# Reshaping an antibody interface against HypA

Target, the hydrogenase maturation factor HypA from Planctomycetota (possibly a single domain of it): MSIVEALIEQVEGEVARAGAAGKVTRLSLSIGRLSGVQPDSIRFAFELLSPGTLVENAALEIEEPPAVCVCAGCGARTELDDFCLECPSCGSRDISIQGGREMLLQTIDLDEE

Starting antibody Fv, with heavy-chain and light-chain variable domains: VH: EVQLVQSGAEVKKPGASVKVSCKASGYDIALLSTYWVRQAPGQGLEWIGEIDPLFNYLNFNEKFKSRATLTVDTSTSTAYLELSSLRSEDTAVYYCARDRIRGYWGQGTLVTVSS VL: DIQMTQSPSSLSASVGDRVTITCKASQNVNFWLAWFQQKPGKAPKGLIRSASTLQSGVPSRFSGSGSGTDFTLTISSLQPEDFATYYCQQRNSYPYTFGQGTKVEIK

Computed backbone of the complex, before any changes:
């Protein structure tokens, strides 16, 4: 399943459930840096799929939250753009990786008619 | 203009494999998912699976997972379905389709499995 | 697998009639429901996605409604070109199963 196909279907469903009418002017997404998904890929597919839909002229805003490496060894909290196996600060393997994997539709803005 | 043109009809014996092609024009096949659906004669529609080259994932109906292979060759703009260990109940028209939003379909490929 | 059950299996109606086809899912599929039209010897054609969103180029006499488990396709004024078999499909979870189909015949 294409992520962008699912996005457009989710927007259509949410707008219908709310009983709303009108065109979508803005979509806000959160795409974590460890999701494996590049925002530019989402933009390219969106341009191909959005014509003729309620999101045709929507502004697509994408935030890219990092993951955080939390080290039990030294207590450091390090933002990550990529997966790690050990603490970037002290080399400990006693780490946890928090966040950075989300792929979320955050907001849908509609025009007022 | 977006088009999906499928390979011609095939006749196969039980136990053989078939590889159906789906040539895309009018868009970059690497950017969108391709779906495969089949229809046995006189029967309804059955979803086989999908391949998404852009996000690099692949999903199958579990019924076909051990026998089906989905690939995309971006240099030739062609998607492929390969189905192995064919049986007579695999006789069907096989369709490729682009995305669920714009909804373009190939013309179908009849695969007949008989001894 | 989510089973999709259509009703009726077939129907006959006159030009101008309002036709209603229902589709019931064995479990919640939210709004992830599509409708297709298929004429003999042709590939299926998408009519409706996301339960109620009309596909581009589909006449406004077609409409879809419902959510959860119960869905309806309505043709408000049947035309001769609407002779076809109609399928619903859930897209909530793999495998994306279809209903068994509803054959619509014009009297």
């Amino acid at each position: 399943m294409s992520i962008v196909e699912a996005l457009i279907e989710q927007v259509e469903g949410e707008v219908a459930r709310a009983g709303a009418a009108g065109k979508v002017t803005r979509l806000s997404l959160s795409i974590g840096r460890l999701s494996g998904v590049q925002p530019d890929s989402i933009r390219f597919a969106f341009e191909l799929l959005s014509p003729g839909t309620l999101v045709e002229n929507a502004a697509l805003e994408i935030e890219e939250p990092p993951a955080v490496c939390v080290c039990a060894g030294c207590g450091a909290r390090t933002e990550l753009d990529d997966f790690c196996l050990e603490c970037p600060s002290c080399g400990s393997r006693d780490i946890s990786i928090q966040g950075g994997r989300e792929m979320l539709l955050q907001t849908i803005d509609l025009d007022e008619e | 203009e977006v088009q999906l043109v499928q390979s011609g009809a095939e006749v196969k014996k039980p136990g053989a494999s078939v590889k159906v092609s789906c040539k895309a024009s009018g868009y970059d096949i690497a950017l969108l998912s391709t779906y495969w659906v089949r229809q046995a004669p006189g029967q309804g529609l059955e979803w086989i699976g999908e391949i998404d080259p852009l996000f690099n994932y692949l999903n199958f109906n579990e019924k076909f997972k051990s026998r089906a292979t989905l690939t995309v060759d971006t240099s030739t703009s062609t998607a492929y379905l390969e189905l192995s260990s064919l049986r007579s109940e695999d006789t069907a028209v096989y369709y490729c389709a682009r995305d669920r939003i714009r909804g373009y379909w190939g013309q179908g490929t009849l695969v007949t499995v008989s001894s | 697998d989510i089973q999709m059950t259509q009703s009726p299996s077939s129907l006959s109606a006159s030009v101008g009639d309002r036709v209603t086809i229902t589709c019931k899912a064995s479990q919640n599929v939210n709004f992830w429901l599509a409708w297709f039209q298929q004429k003999p010897g042709k590939a299926p054609k998408g009519l409706i996605r996301s339960a109620s969103t009309l596909q581009s180029g589909v006449p406004s006499r077609f409409s879809g409604s419902g959510s959860g488990t119960d869905f309806t396709l309505t043709i408000s004024s049947l035309q001769p070109e609407d002779f076809a078999t109609y399928y619903c499909q859930q897209r909530n979870s793999y495998p994306y199963t279809f209903g068994q189909g509803t054959k619509v015949e014009i009297k």

The site lay mainly on two helical stretches of HypA. One, just after Met1 and Ser2, presented the acidic Glu5, Glu9 and Glu12. The other, from Ser41 to Leu49, formed a largely nonpolar surface together with Ile3, Val4 and Val37. The heavy chain covered that surface and Glu5, while the light chain lay mostly along Glu9 to Arg17.

Residues are numbered sequentially along each chain, not by an antibody scheme, and those without a chain label belong to the target. Every structure and ranking here is a computed view of the interface, and none was measured in a laboratory.

## The loops around Glu5 and Leu48

Round 1 combined heavy-chain D99S with light-chain Y94K. The aspartate had rested against Glu5 and Leu49, and the tyrosine had hydrogen-bonded to the backbone of Met1. The variant ranked higher than the starting design and became the current lead. The serine hydrogen-bonded to Glu5, while the lysine made no lasting contact. Heavy-chain Ile101 and Arg102 gained hydrogen bonds to Glu5 and the Leu48 backbone, respectively. Removing a negative charge beside Glu5 may have helped, but neither substitution was tested alone.

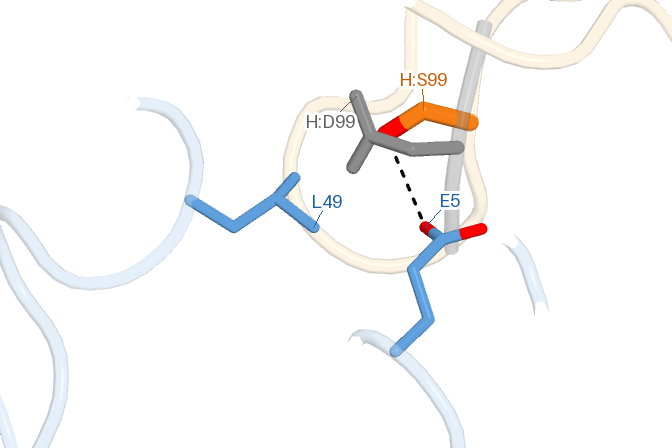
Heavy-chain D99S beside Glu5 and Leu49, with the old side chain in gray, the new one in orange and target residues in blue. The close-ups each come from a single predicted structure, whose polar contacts are dashed; the discussion ignores those that don't recur across predictions.

Round 2 introduced heavy-chain L31F and Y35K. The leucine had lain against Phe44 and Leu48, and the tyrosine no longer had a steady partner. This pair ranked far lower than the current lead. No reliable binding arrangement was predicted, leaving no new contacts to inspect. The rigid ring may have fitted poorly, or the lysine may have put a charge where the antibody needed aromatic packing.

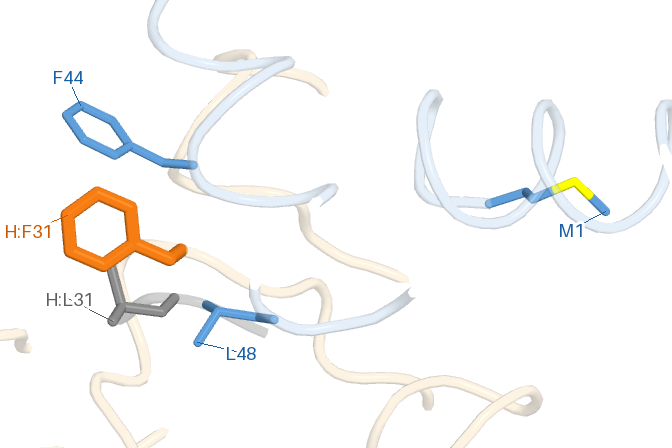
Heavy-chain L31F with Met1, Phe44 and Leu48.

In round 3, heavy-chain L31F was paired with heavy-chain R102M, replacing an arginine that touched Leu49 and hydrogen-bonded to the Leu48 backbone. Again the ranking fell far lower, with the complex left uncertain. A methionine side chain cannot donate such a bond. The phenylalanine shared with round 2 was also suspect, though its partners could have explained both results.

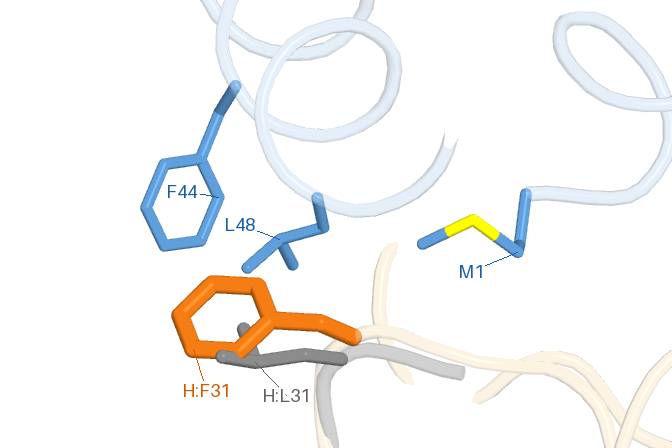
Heavy-chain L31F laid onto the earlier design's pose, with Met1, Phe44 and Leu48.

## Along the acidic helix

Round 4 made heavy-chain D52E and light-chain F31P. The aspartate had only grazed Met1 and Ser2, whereas the phenylalanine had leaned on Gln10 and Gly13. The result ranked far lower and could not be placed dependably on HypA. Proline removes the broad ring and constrains the backbone, while glutamate extends a negative charge farther out. Either could have disturbed the fit.

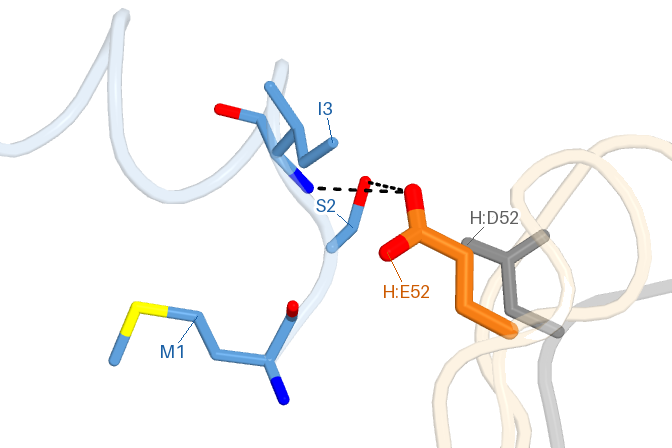
Heavy-chain D52E near Met1, Ser2 and Ile3.

Round 5 brought together heavy-chain S99H, heavy-chain R100K and light-chain R49N. The serine had hydrogen-bonded to Glu5. The heavy-chain arginine had bonded to Glu5 through its backbone and formed a salt bridge with Glu9, and the light-chain arginine had formed one with Glu12. The combination ranked far lower, without a trustworthy predicted complex. Altering the partners of all these glutamates at once may have loosened the hold on the helix.

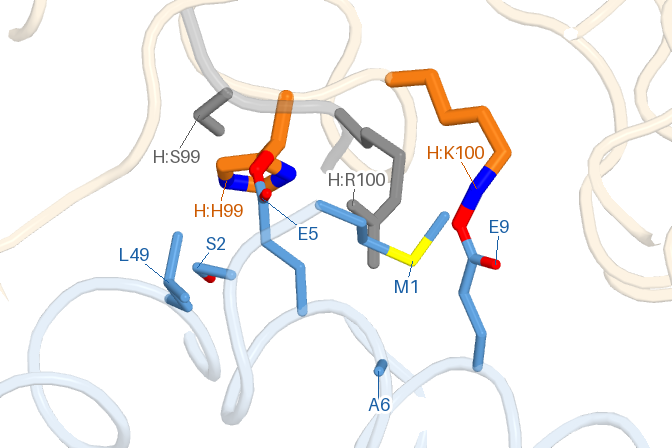
Heavy-chain R100K and S99H near Glu5, Glu9 and Leu49.

Round 6 tested heavy-chain S33D, at a serine hydrogen-bonded to Glu5, with light-chain S52G, at one that just brushed Ala16. The ranking was essentially unchanged, and the current lead was kept. The aspartate sat close to the like-charged Glu5, the glycine had no regular partner, and heavy-chain Arg102 lost its bond to Leu48. These contacts looked less favorable and did not explain the tie.

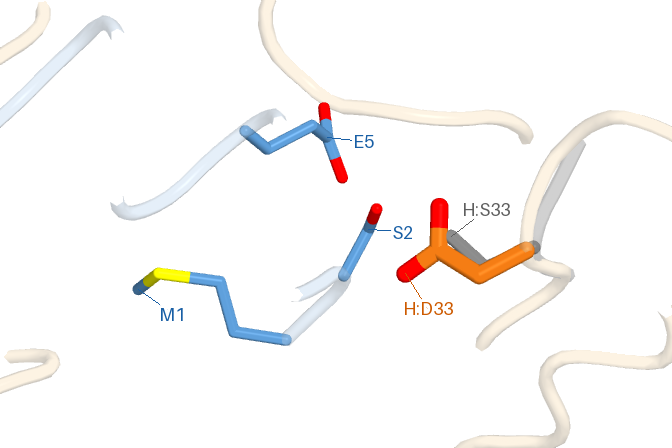
Heavy-chain S33D with Met1, Ser2 and Glu5.

Round 7 combined heavy-chain R100K with light-chain R49W, at the arginines paired with Glu9 and Glu12, respectively. It ranked far lower, and no convincing complex emerged. Tryptophan, like the asparagine of round 5, cannot form a salt bridge, so losing the charge opposite Glu12 was a plausible common cause. Both variants also carried heavy-chain Lys100, however, so the effects could not be separated.

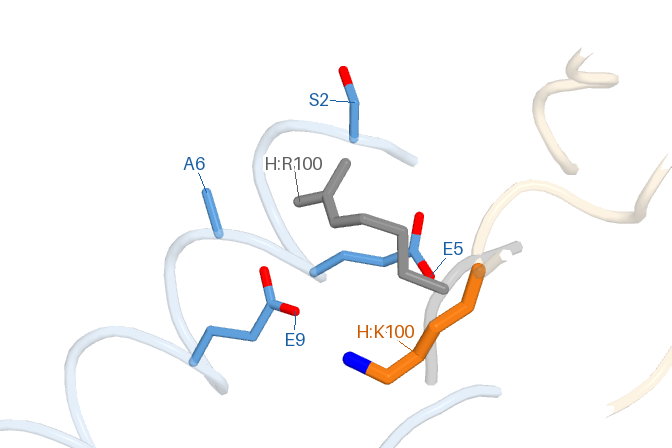
Heavy-chain R100K laid onto the earlier design's pose, near Ser2, Glu5, Ala6 and Glu9.

## The target's N-terminus

Round 8 made heavy-chain Y57F, S99D and R100Y. The tyrosine had only skimmed Ser2, the serine had bonded to Glu5, and the arginine had engaged both Glu5 and Glu9. This variant ranked higher and took over as the current lead.

Heavy-chain Phe57 now lay against Met1 and Ser2. Heavy-chain Tyr100 covered Met1 and Glu5, keeping the backbone hydrogen bond but giving up the salt bridge. The restored heavy-chain Asp99 touched Leu49 and brought its negative charge back near Glu5. Aromatic packing around Met1 may have outweighed these electrostatic costs. Evidently neither the serine gained in round 1 nor a positive charge at heavy-chain position 100 was indispensable.

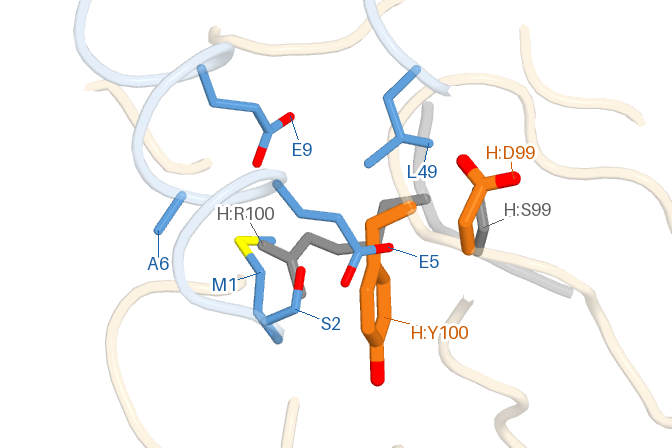
Heavy-chain R100Y and S99D near Met1, Glu5, Glu9 and Leu49.

## The nonpolar surface

Round 9 changed only heavy-chain L31D, where the leucine now touched Leu48 but no longer Phe44. The aspartate variant ranked higher and was carried forward. The new residue contacted both Phe44 and Leu48, and heavy-chain Leu54 gained contact with Phe44 and Ala45. A charged group is an unexpected partner for these residues. Perhaps the smaller side chain let the neighboring loops settle closer while its carboxylate stayed exposed to water.

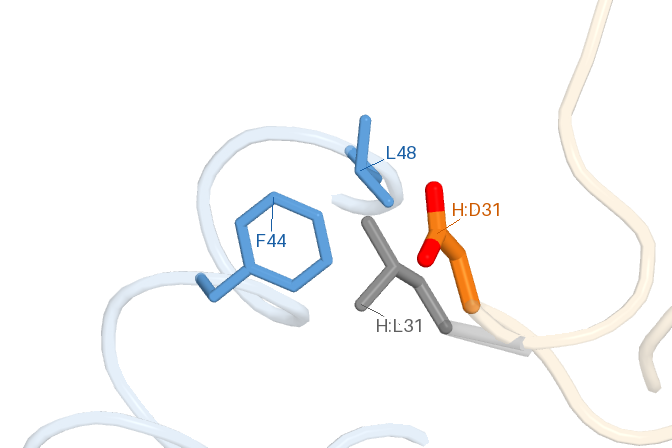
Heavy-chain L31D beside Phe44 and Leu48.

Round 10 tested heavy-chain F55Y alone. The phenylalanine had nestled among Ser2, Ile3, Val4, Val37, Ser41, Ile42 and Ala45. With one added hydroxyl, the design ranked far lower. The tyrosine reached only Ser2, Ile3 and Ile42, while heavy-chain Leu54 and Ile101 lost touch with Ala45 and Leu49, respectively. This snug, mostly nonpolar pocket probably offered the hydroxyl neither room nor a good hydrogen-bond partner.

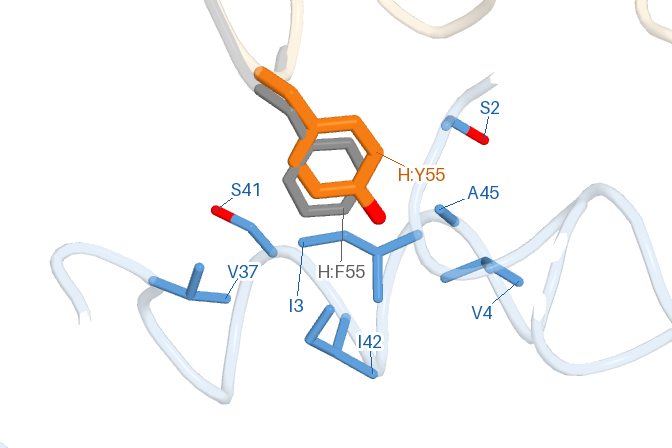
Heavy-chain F55Y among Ile3, Val4, Val37, Ser41, Ile42 and Ala45.

Round 11 joined heavy-chain F55Y, in the same pocket, to heavy-chain L32F, at a leucine resting on Leu48 and Leu49. This design also ranked far lower, and its position on HypA was uncertain. The tyrosine alone could account for a large drop, so little was learned about the added phenylalanine, except that it brought no rescue.

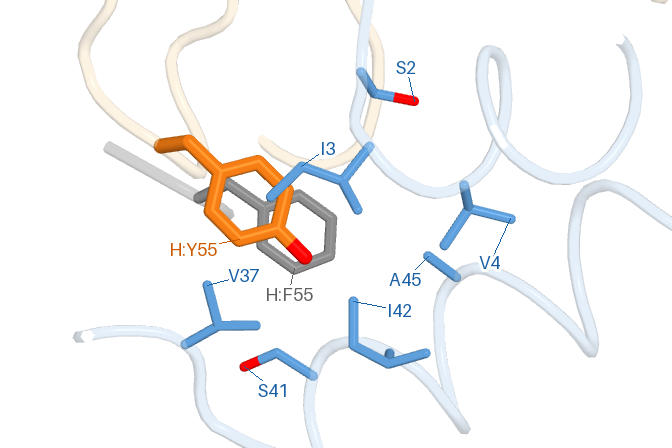
Heavy-chain F55Y with Ser2, Ile3, Val4, Val37 and Ile42.

## The light-chain face and neighboring heavy-chain loops

Round 12 introduced light-chain F31Y, at the ring lying on Gln10 and Gly13. The variant ranked lower than the current lead. The tyrosine kept both contacts, reached Arg17 and hydrogen-bonded to Glu14, so the contacts did not explain the decline. An exposed hydrogen bond often gains little, because both partners must give up bonds to water.

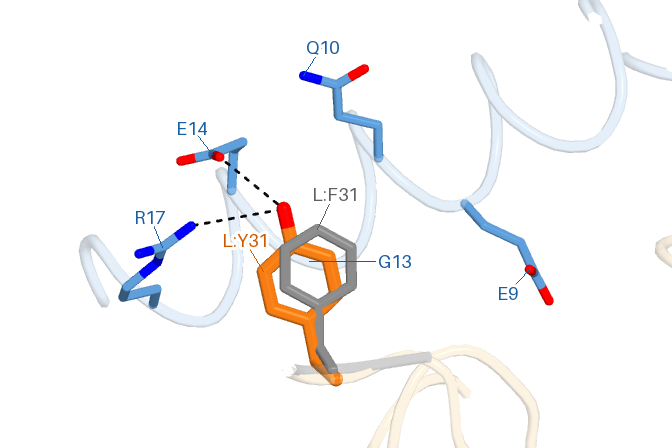
Light-chain F31Y near Gln10, Gly13, Glu14 and Arg17.

Round 13 paired heavy-chain P53L with light-chain R91K. The proline had no consistent target contact, and the arginine had touched Met1 and formed a salt bridge with Glu9. Together they ranked higher, giving a new current lead. The lysine preserved both interactions, and the leucine stayed clear of HypA. Light-chain Trp32 gained contact with Met1, light-chain Ser50 hydrogen-bonded to Glu9, and heavy-chain Asp52 no longer sat close to Glu5. The benefit seemed to come through small adjustments of neighbors, which either substitution could have caused.

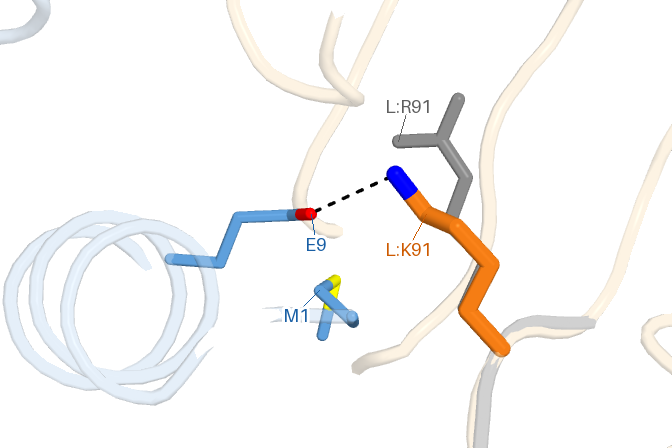
Light-chain R91K beside Met1 and Glu9.

Round 14 combined heavy-chain L54I with light-chain F31Q and Y96G. The leucine had contacted Ser41, Phe44 and Ala45, and the phenylalanine Gln10 and Gly13. The tyrosine had lain against Met1 and hydrogen-bonded to its backbone. The ranking was far lower, and the prediction settled on no credible complex. Removing two rings probably cost substantial packing, although the different branching of isoleucine may also have mattered.

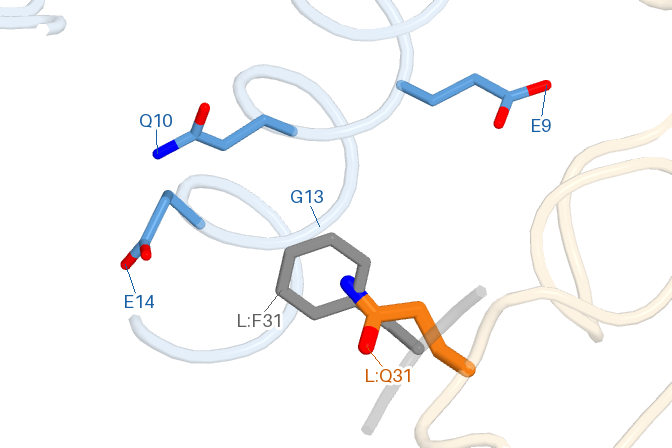
Light-chain F31Q near Glu9, Gln10, Gly13 and Glu14.

Round 15 made heavy-chain D31Y with light-chain Q55E and K94Y. The aspartate had touched Phe44 and Leu48, the glutamine had no stable partner, and the lysine had only grazed Met1. This set ranked lower and was not kept. Heavy-chain Tyr31 retained both contacts, light-chain Tyr94 regained its bond to the Met1 backbone, and light-chain Glu55 stayed off the target. Elsewhere, light-chain Phe31 reached Arg17, but heavy-chain Leu54 lost Phe44 and light-chain Ser50 lost its side-chain bond to Glu9. A bulky ring at heavy-chain position 31 may have undone the closer fit of round 9, though it was not tested alone.

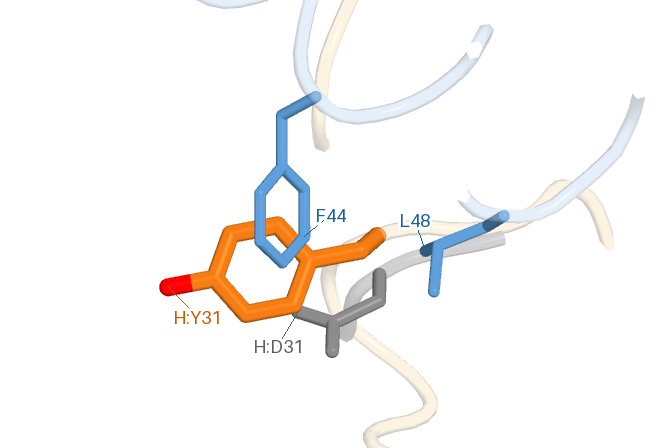
Heavy-chain D31Y beside Phe44 and Leu48.

## The resulting design

The best design was that of round 13: VH: EVQLVQSGAEVKKPGASVKVSCKASGYDIADLSTYWVRQAPGQGLEWIGEIDLLFNFLNFNEKFKSRATLTVDTSTSTAYLELSSLRSEDTAVYYCARDYIRGYWGQGTLVTVSS VL: DIQMTQSPSSLSASVGDRVTITCKASQNVNFWLAWFQQKPGKAPKGLIRSASTLQSGVPSRFSGSGSGTDFTLTISSLQPEDFATYYCQQKNSKPYTFGQGTKVEIK

It ranked far higher than the starting design and had a confidently predicted interface. It carried heavy-chain L31D, P53L, Y57F and R100Y and light-chain R91K and Y94K, with heavy-chain position 99 back at its original aspartate.

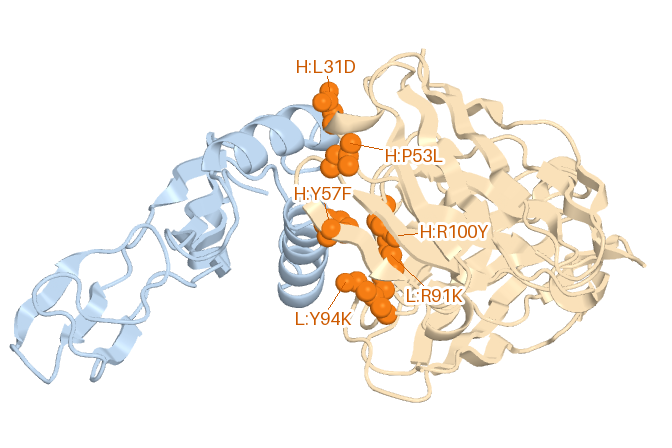
The whole final complex, with HypA in pale blue, the antibody in pale orange and side chains that differ from the start as orange spheres.

## What HypA asks of a binder

On the nonpolar surface, the predictions favored heavy-chain Phe55 in the pocket lined by Ile3, Val4, Val37 and Ile42, with heavy-chain Leu32, Leu54 and Ile101 contacting the adjacent helices. At heavy-chain position 31, the small aspartate was preferred to leucine. Around Met1, the favored design placed aromatic rings: heavy-chain Phe57 and Tyr100 and light-chain Trp32 and Tyr96.

Along the acidic helix, the best model had positive charges from light-chain Lys91 and Arg49 opposite Glu9 and Glu12, with light-chain Ser50 adding hydrogen bonds. Light-chain Phe31 lay over Gln10 and Gly13. Glu5 accepted hydrogen bonds from heavy-chain Ser33 and the backbone of heavy-chain Tyr100, and it tolerated a nearby aspartate.

The predictions argued most directly against tyrosine at heavy-chain position 55 and, less strongly, at light-chain position 31. Evidence from combined substitutions also suggested avoiding large rings at heavy-chain position 31, loss of the light-chain rings, and loss of the positive charge facing Glu12.